The target is a bacterial PII family protein.

Target sequence: MKGGLTVDESFKLIVTIVNKGKASKVVGASKRAGAEGGTILFGRGTAKRSFLDFLGINFAPEKEIILTLVKEDKVKDVLQAITDEVKLNKPGNGIGFVINIKELLGVIHLLKNAGGNLNDRGL

Starting minibinder, 75 residues: MSEFEKRKKEILEKYNLKEDDLYSLEFPVPSPEAAESIVKIIDAESSGNPDLGVLIDARKEGDPVYLRMYIFKKN

The predicted pose of the binder on its target:
């Protein structure tokens, strides 16, 4: 394991937005598939009906947002596991997408400050 | 105009979007530190997804502290 700020591995952040009550399933699927860590945030989302349909998001405003830290080489597997678990391919169940991370230390700080977990612990 | 509002205006113009073309997601976070962490990470990495972009801002009024995330379509 390398110390210091020079890390050879690249990481991504998966953003998953699901209906109220589904976040534990997302966390479980992501952990089993090898995610590094994550956190659950609770919020409200709104958009035009046509854009909700495009995103595959139900019109109900109460949402659970899961931010999942994943090594780049596991992104496909983790996203697929989440998709299968909460059926993101069906309209109205939510969406999962990947964003780039420029500062890994910032993500680690995020997970700690938002009540999240790292490495082999539950979210 | 704040740095966030300037950036939002630039994105709306770049992608020919109006304010109501966004998915607006608002969520509380447990601390101002969590809000700052999220804003720095996500705002700087607006998208690795070719179809979607993300903007995020901290709304520090009230208790608890809130974040607002905007998801938009890249045309």
């Amino acid at each position: 394991m390398k110390g210091g700020l020079t890390v050879d591995e690249s990481f991504k952040l998966i953003v998953t937005i699901v209906n109220k009550g589904k976040a534990s399933k997302v966390v479980g699927a992501s952990k089993r598939a090898g995610a590094e860590g994550g956190t659950i945030l609770f919020g409200r989302g709104t958009a035009k009906r046509s854009f909700l349909d495009f995103l595959g998001i139900n019109f109900a405003p109460e949402k659970e947002i899961i931010l999942t830290l994943v090594k780049e080489d596991k992104v496909k597997d983790v996203l697929q596991a989440i998709t299968d678990e909460v059926k993101l391919n069906k309209p109205g169940n939510g969406i999962g997408f990947v964003i780039n991370i420029k500062e890994l230390l910032g993500v680690i700080h995020l997970l700690k400050n938002a009540g999240g977990n790292l490495n082999d612990r539950g979210l | 105009m704040s740095e966030f509002e300037k950036r939002k205006k630039e994105i709306l113009e770049k992608y020919n979007l109006k304010e109501d073309d966004l998915y607006s997601l608002e969520f509380p976070v447990p601390s101002p530190e969590a809000a700052e962490s999220i804003v720095k990470i996500i705002d700087a990495e607006s998208s690795g997804n070719p179809d979607l972009g993300v903007l995020i801002d901290a709304r520090k009024e009230g208790d608890p502290v809130y974040l607002r995330m905007y998801i938009f379509k890249k045309n």

All structures and binding effects here are model predictions, so experiments might show something different.

## Mutant 1: P28A/I42L/E45N/S46N

Should P28A/I42L/E45N/S46N be adopted, the target is predicted to be held more tightly, and this mutant becomes the incumbent. In the binder's first strand, Pro28 only grazes target Phe42, whereas Ala28 forms a backbone hydrogen bond with it. Proline lacks a backbone NH, so better strand pairing is a plausible cause, though no mutation is isolated. Helix residue Leu42 sits more loosely against target Ile99 than isoleucine did, and the following loop's light contact with target Asn100 shifts from position 45 to 46.

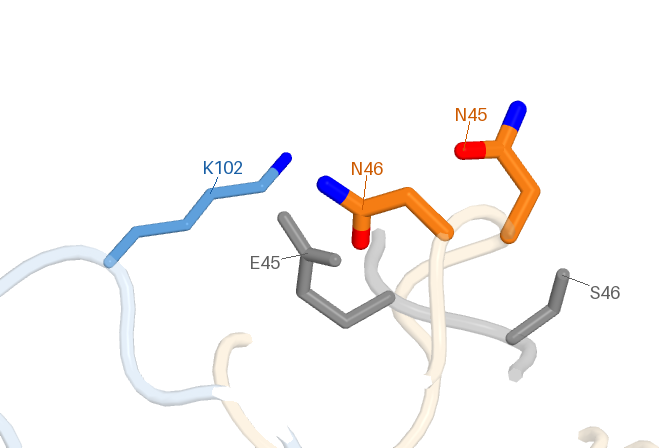
S46N and E45N near target Lys102, with the old binder laid onto the new pose; old side chains are gray, new ones orange and target residues blue. Only one of the repeated predictions is pictured each time, with dashes for its possible hydrogen bonds; the text follows the consensus of the predictions, so the two can differ.

## Mutant 2: S24A/A28E

The binder with S24A/A28E is a weaker predicted hit than the incumbent. Both first-strand positions keep their backbone hydrogen bonds, to target Thr46 and Phe42 respectively. Binder Leu25 loses contact with target Arg44 while binder Ile41 gains target Gly106, an exchange that does not clearly explain the decline.

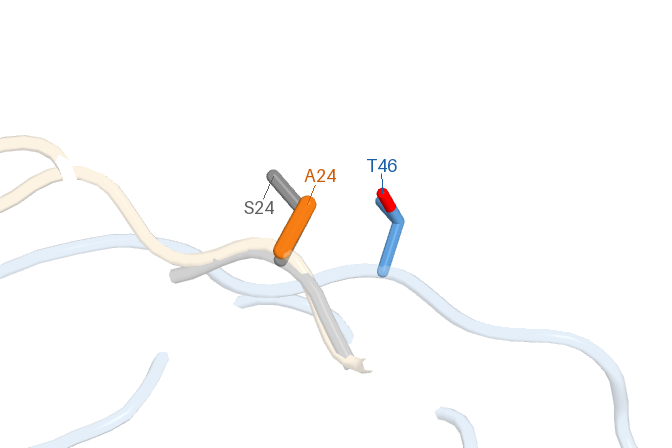
S24A beside target Thr46.

## Mutant 3: S31Y/S37L/I41Y/S47H

The S31Y/S37L/I41Y/S47H variant is one to drop, with far worse predicted binding. In the binder's second helix, Ile41 rests against target Val107 and Leu110. Tyr41 instead meets target Glu103 and makes a backbone hydrogen bond with Lys102. Giving up nonpolar partners may be the cost, since Leu37 still reaches target Leu110 and the two mutated loop positions make only glancing contacts before and after.

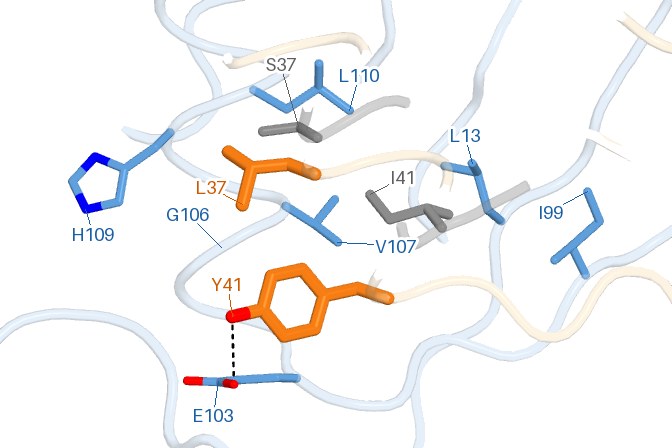
I41Y and S37L among target Glu103, Val107 and Leu110.

## Mutant 4: L25M/A28S

With L25M/A28S, the target is expected to be held more weakly. In the binder's first strand, Ser28 keeps the backbone bond to target Phe42, and Met25 keeps most of leucine's partners, trading target Gly43 for Lys63. Flexible methionine may fit less snugly than branched leucine, but the contacts offer little explanation.

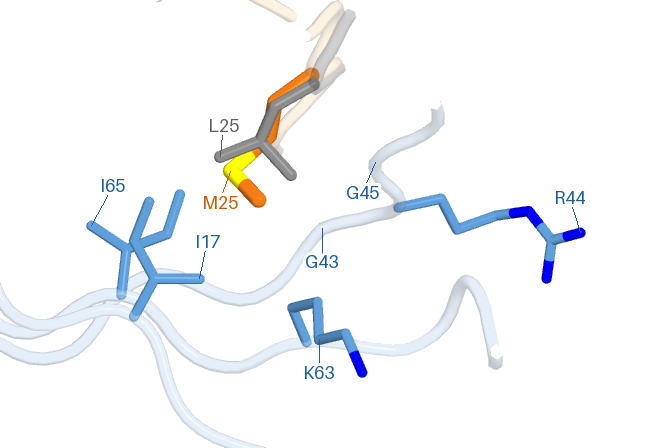
L25M among target Ile17, Gly43, Lys63 and Ile65.

## Mutant 5: I41L/S47V

The binder with I41L/S47V is a comparable predicted hit, so the incumbent stays. In the helix, Leu41 keeps target Val107 and exchanges Leu110 for Leu13 and Ile101, all nonpolar partners. Loop residue Val47 only skims the target, as serine did. Binder Gly48 gains a backbone bond to target Val98, while binder Leu52 loses target Leu55. The gains and losses appear to cancel.

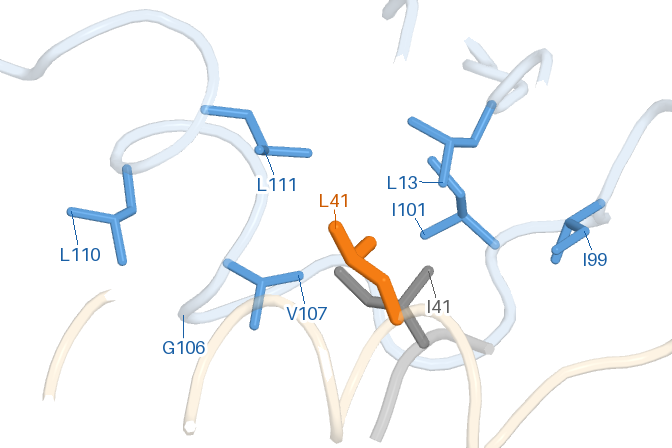
I41L among target Leu13, Ile101, Val107 and Leu110.

## Mutant 6: D20N/L22F/S24L/F72H

The D20N/L22F/S24L/F72H variant is discarded: predicted binding is far worse. No reliable bound structure emerges, so the new contacts are unknown. In the incumbent, Ser24 pairs with the backbone of target Thr46, Asp20 brushes target Lys48, and strand residues Leu22 and Phe72 brush target Phe51. Losing a negative charge near lysine, or crowding the first strand, could contribute.

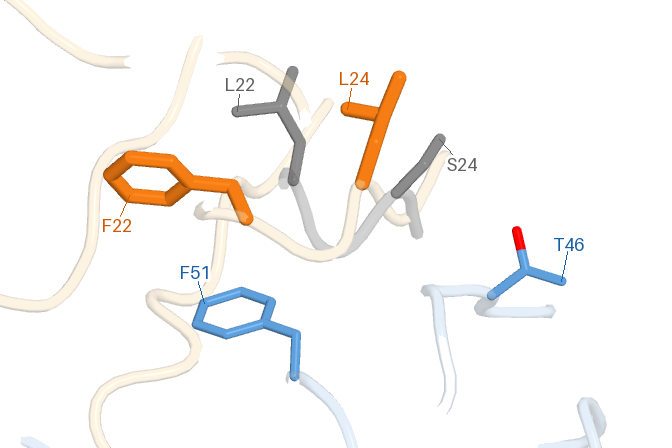
S24L and L22F near target Thr46 and Phe51, with the mutant laid onto the incumbent's pose.

## Mutant 7: L25F/G48S/L52A/I71M

Should L25F/G48S/L52A/I71M be adopted, the predicted hold on the target becomes far weaker. The model cannot place this mutant with confidence. The incumbent's strands set Leu25 against target Ile17 and Ile65, Leu52 against target Leu55, and Ile71 against target Phe97. Enlarging one, shrinking another and reshaping the third may spoil a fitted hydrophobic surface, and replacing Gly48 may restrict the binder's loop.

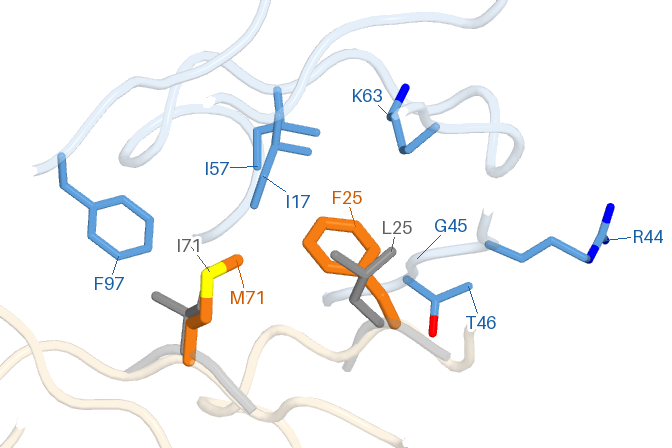
L25F and I71M near target Ile17, Gly45 and Phe97, laid onto the incumbent's pose.

## Mutant 8: S24I/A28Q/I41L/S47V

The binder with S24I/A28Q/I41L/S47V is modelled as a weaker hit than the incumbent. I41L/S47V was neutral alone, so suspicion falls on the two first-strand mutations. Ile24 keeps its backbone bond to target Thr46, but Gln28 loses the one to target Phe42. The salt bridge from binder Asp21 to target Lys48 also disappears, and either loss could matter.

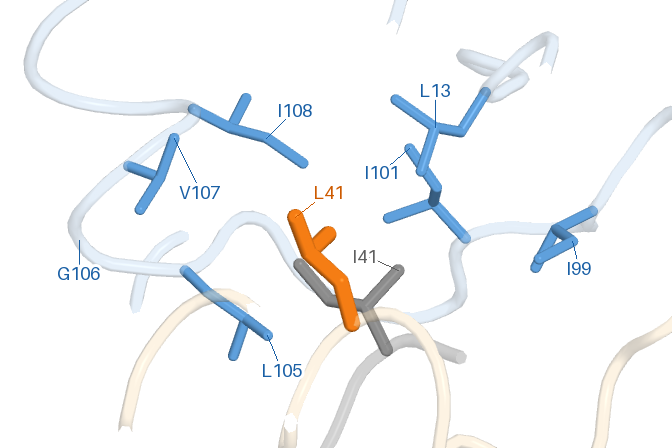
I41L beside target Leu13, Ile101 and Val107.

## Mutant 9: A28P/I41L/L52I/F72Y

The A28P/I41L/L52I/F72Y variant is dropped, as it is predicted to bind worse. Restoring proline removes the backbone bond to target Phe42, consistent with the strand-pairing idea from mutant 1. Binder Leu25 also loses target Ile17 and Arg44, and second-strand Ile52 meets target Leu55 more loosely than leucine did. Leu41 finds nonpolar partners again, and Tyr72 stays peripheral.

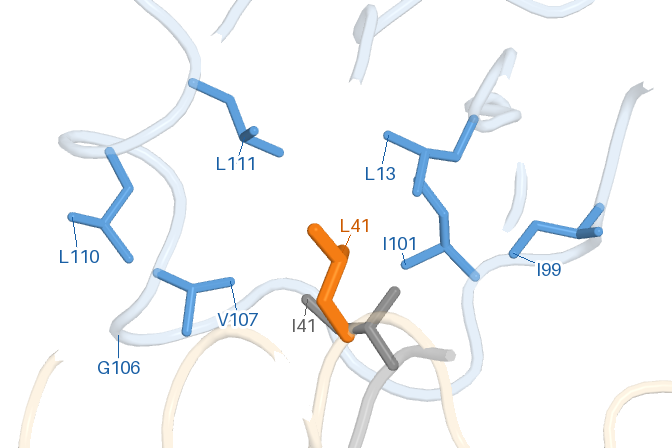
I41L among target Leu13, Ile101, Val107 and Leu111.

## Mutant 10: L25Y/F27H/A34S/I38R

With L25Y/F27H/A34S/I38R, the target is expected to be held far more weakly. There is no trustworthy pose to inspect. In the incumbent, strand residues Leu25 and Phe27 share target Ile65, while helix residues Ala34 and Ile38 meet target Asn113 and Leu110 respectively. Every replacement is more polar, and burying polar or charged groups against this largely greasy surface is probably costly.

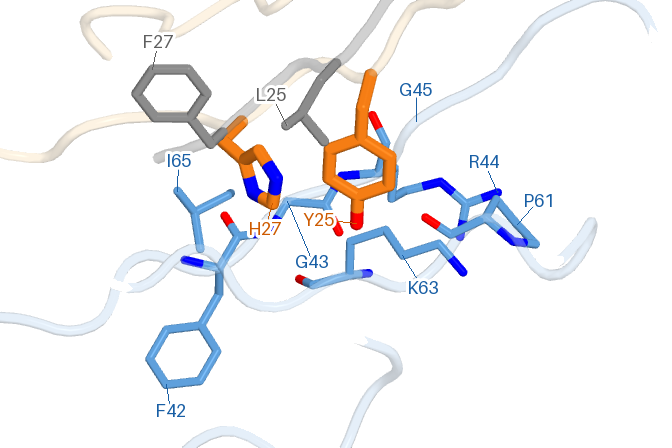
L25Y and F27H near target Phe42, Arg44 and Ile65, laid onto the incumbent's pose.

## Mutant 11: E26D/E33K/I38Y/M69V

The binder with E26D/E33K/I38Y/M69V is a far weaker predicted hit. In the helix, Tyr38 keeps target Leu110 and adds Leu41 and Leu67, yet binder Leu25 loses target Ile17, Arg44 and Ile65. The larger ring may gain its contacts at the first strand's expense. Binder Asp26 retains the backbone bond to target Arg44, while Lys33 and Val69 lose their predecessors' faint contacts.

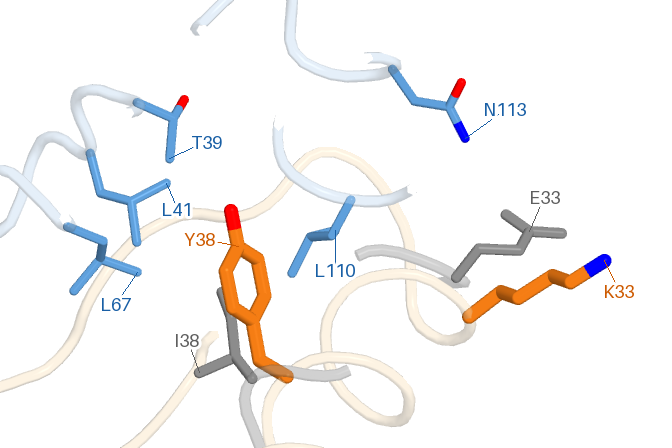
I38Y and E33K near target Leu41, Leu67, Leu110 and Asn113.

## Mutant 12: A28F/I41F

The A28F/I41F variant is set aside, with far worse computed binding. Strand residue Phe28 loses alanine's backbone bond to target Phe42, and helix residue Phe41 keeps target Val107 but not Leu110. Binder Leu25 also slips off target Ile17. The rings may be too bulky to seat well, despite a new hydrogen bond from binder Ser47 to target Asn100.

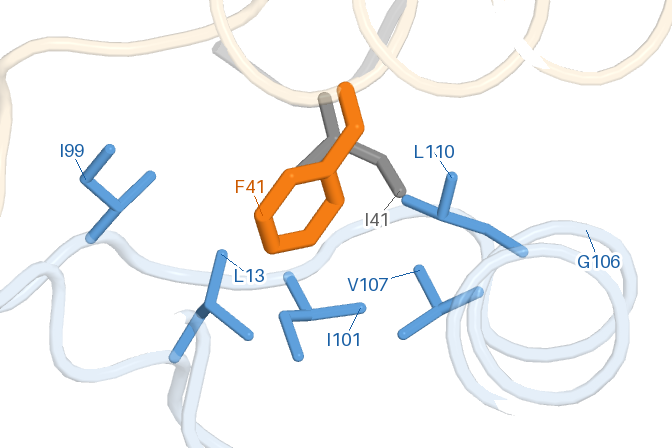
I41F beside target Leu13, Val107 and Leu110.

## Mutant 13: Y23K/P30S/S31T/K73Y

Should Y23K/P30S/S31T/K73Y be adopted, the target is predicted to be held far more weakly. The mutant's placement is uncertain. In the incumbent's first strand, Tyr23 nestles among target Phe51, Leu52, Leu55 and Ile57, where a thin, charged lysine seems a poor substitute. Binder Pro30 and Lys73 also have partners to lose, target Ala114 and Phe54, so the blame may be shared.

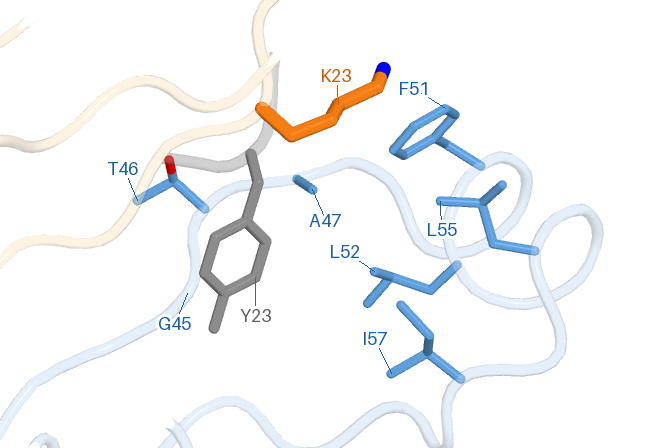
Y23K among target Phe51, Leu52, Leu55 and Ile57.

## Mutant 14: D21I/E33Q

The binder with D21I/E33Q is computed to be a far weaker hit than the incumbent, and it yields no dependable complex. Binder loop residue Asp21 forms a salt bridge with target Lys48, which isoleucine cannot do. Helix residue Glu33 only grazes target Asn113, making the missing aspartate the likelier cause.

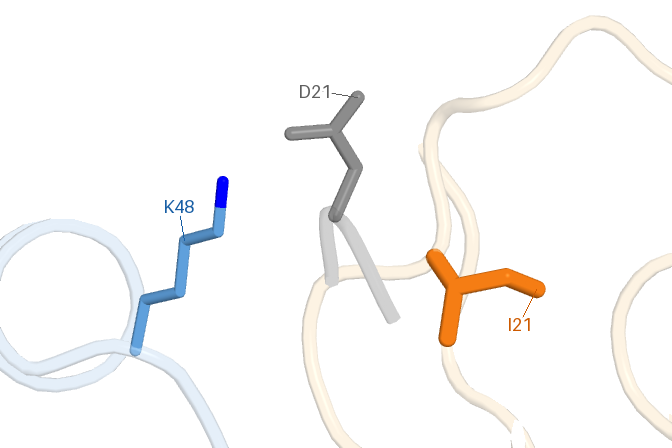
D21I beside target Lys48.

## Mutant 15: E33L/I38W

The E33L/I38W variant is one to drop; it is predicted to bind far worse. In the helix, Leu33 loses a faint contact with target Asn113, while Trp38 keeps target Leu110 and adds Thr39, Leu67 and Leu111. These contacts alone do not explain the result. As with tyrosine here, a large ring may reach more residues while fitting less well.

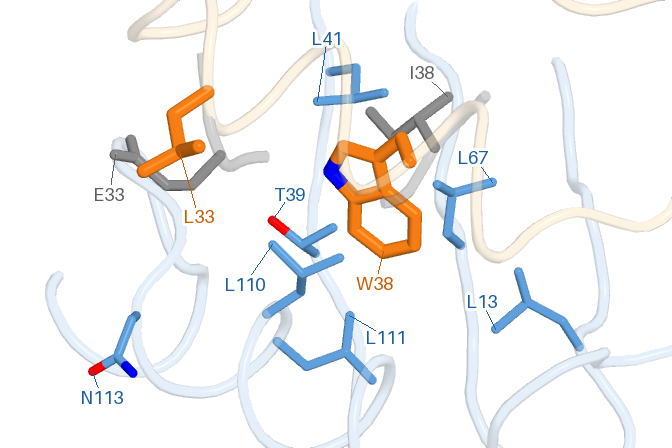
I38W and E33L near target Thr39, Leu67, Leu110, Leu111 and Asn113.

## Mutant 16: D20E/N45D

With D20E/N45D, the target is expected to be held more tightly, and both loop mutations are carried into the new incumbent. Binder Asn45 had no stable partner, but Asp45 hydrogen-bonds to target Asn100 and lies against Lys102. Nearby, binder Asp43 gains a salt bridge to that lysine, and binder Ala44 and Lys40 settle onto target Ile99 and Val107 respectively. Extra negative charge plausibly draws the loop toward the lysine. Glu20 only brushes target Lys48, as aspartate did, though it may also contribute.

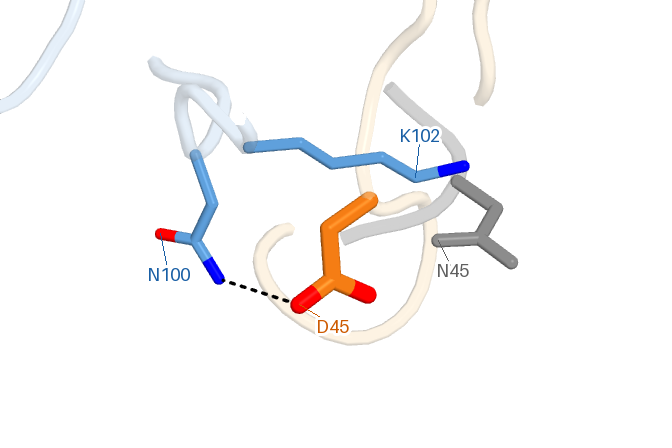
N45D beside target Asn100 and Lys102, with the old binder laid onto the new pose.

## Mutant 17: D21E/A28L/V54A/I71K

The binder with D21E/A28L/V54A/I71K is a far weaker predicted hit than the new incumbent. Its bound arrangement is unresolved. Binder strand residues Val54 and Ile71 both lean on target Phe97, so shrinking one and charging the other probably removes hydrophobic cover. The longer Glu21 and Leu28 might also disturb the salt bridge to target Lys48 and the backbone bond to target Phe42.

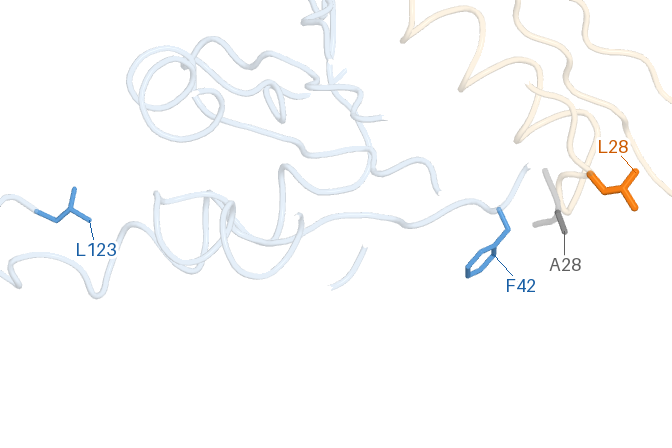
A28L near target Phe42 and Leu123.

## Mutant 18: Y23I/A28W/P30I/S37T

The Y23I/A28W/P30I/S37T variant is discarded, with far worse predicted binding and no convincing pose. Isoleucine is nonpolar but lacks the broad ring that binder Tyr23 lays against target Phe51 and its neighbours, so shape may matter here. Trp28 could also crowd the strand pairing, and replacing Pro30 may disturb a loop contact with target Leu123. Binder Ser37 had only light contacts to lose.

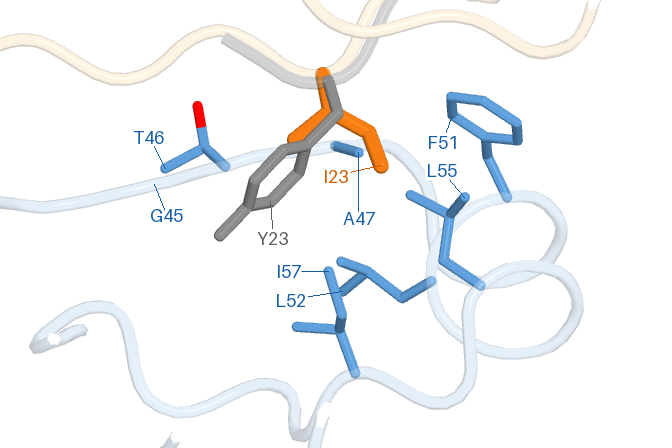
Y23I among target Phe51, Leu52, Leu55 and Ile57, laid onto the incumbent's pose.

## Mutant 19: E26D/A28Q/I41L/P64K

Should E26D/A28Q/I41L/P64K be adopted, the predicted hold is far weaker. Binder Asp26 keeps its backbone bond to target Arg44, but Gln28 again loses the one to target Phe42. Leu41 trades target Leu111 for Ile101, and loop position 64 still has no lasting contact. Binder Leu25, Lys40 and Ala44 lose target Ile17, Val107 and Ile99 respectively, suggesting a loosening across strand, helix and loop.

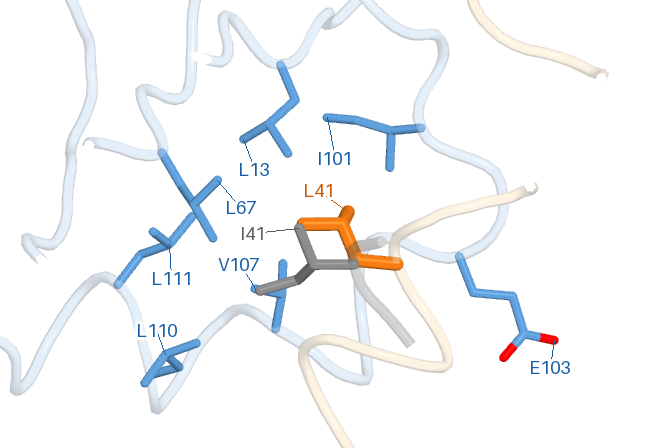
I41L among target Leu13, Ile101, Val107 and Leu111.

## What this target wants

The best design is mutant 16, which carries D20E/P28A/I42L/E45D/S46N relative to the start and is predicted to bind far better, with a confidently modelled interface.

Final sequence: MSEFEKRKKEILEKYNLKEEDLYSLEFAVPSPEAAESIVKILDADNSGNPDLGVLIDARKEGDPVYLRMYIFKKN

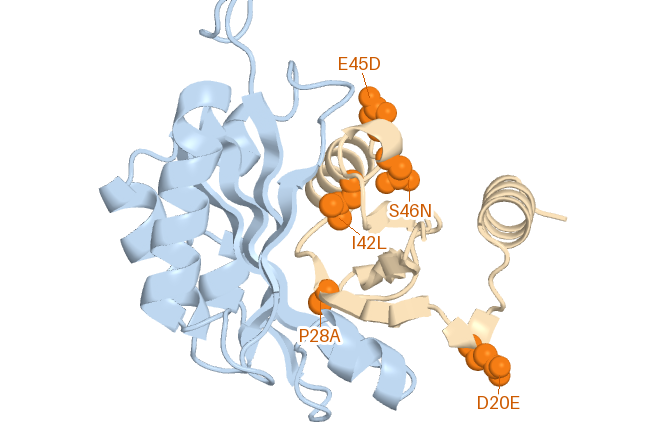
The final complex, with the target pale blue, the binder pale orange and side chains that differ from the start as orange spheres.

The predictions favor a binder strand whose positions 24, 26 and 28 pair with the backbone of target Thr46, Arg44 and Phe42. Alanine is the best-supported choice at 28. Proline, glutamine and phenylalanine lack that bond in the models, and mutants with serine or glutamate keep it yet still fare worse.

Around the strand, they favor fitted hydrophobic side chains: aromatic Tyr23 against target Phe51 and Leu55, Leu25 and Phe27 over target Ile65, and Leu52, Val54 and Ile71 around target Phe97. The binder helix does best with medium aliphatic residues, Ile38 by target Leu110 and isoleucine or perhaps leucine at 41 by target Val107. Acidic loops complete the interface, with Asp21 facing target Lys48, and Asp43 and Asp45 facing target Lys102.

Since the mutations came in groups, individual preferences remain inferences. The predictions argue against aromatic rings at binder positions 28, 38 and 41, charges in the hydrophobic patches, and replacing Asp21, Tyr23 or Leu25.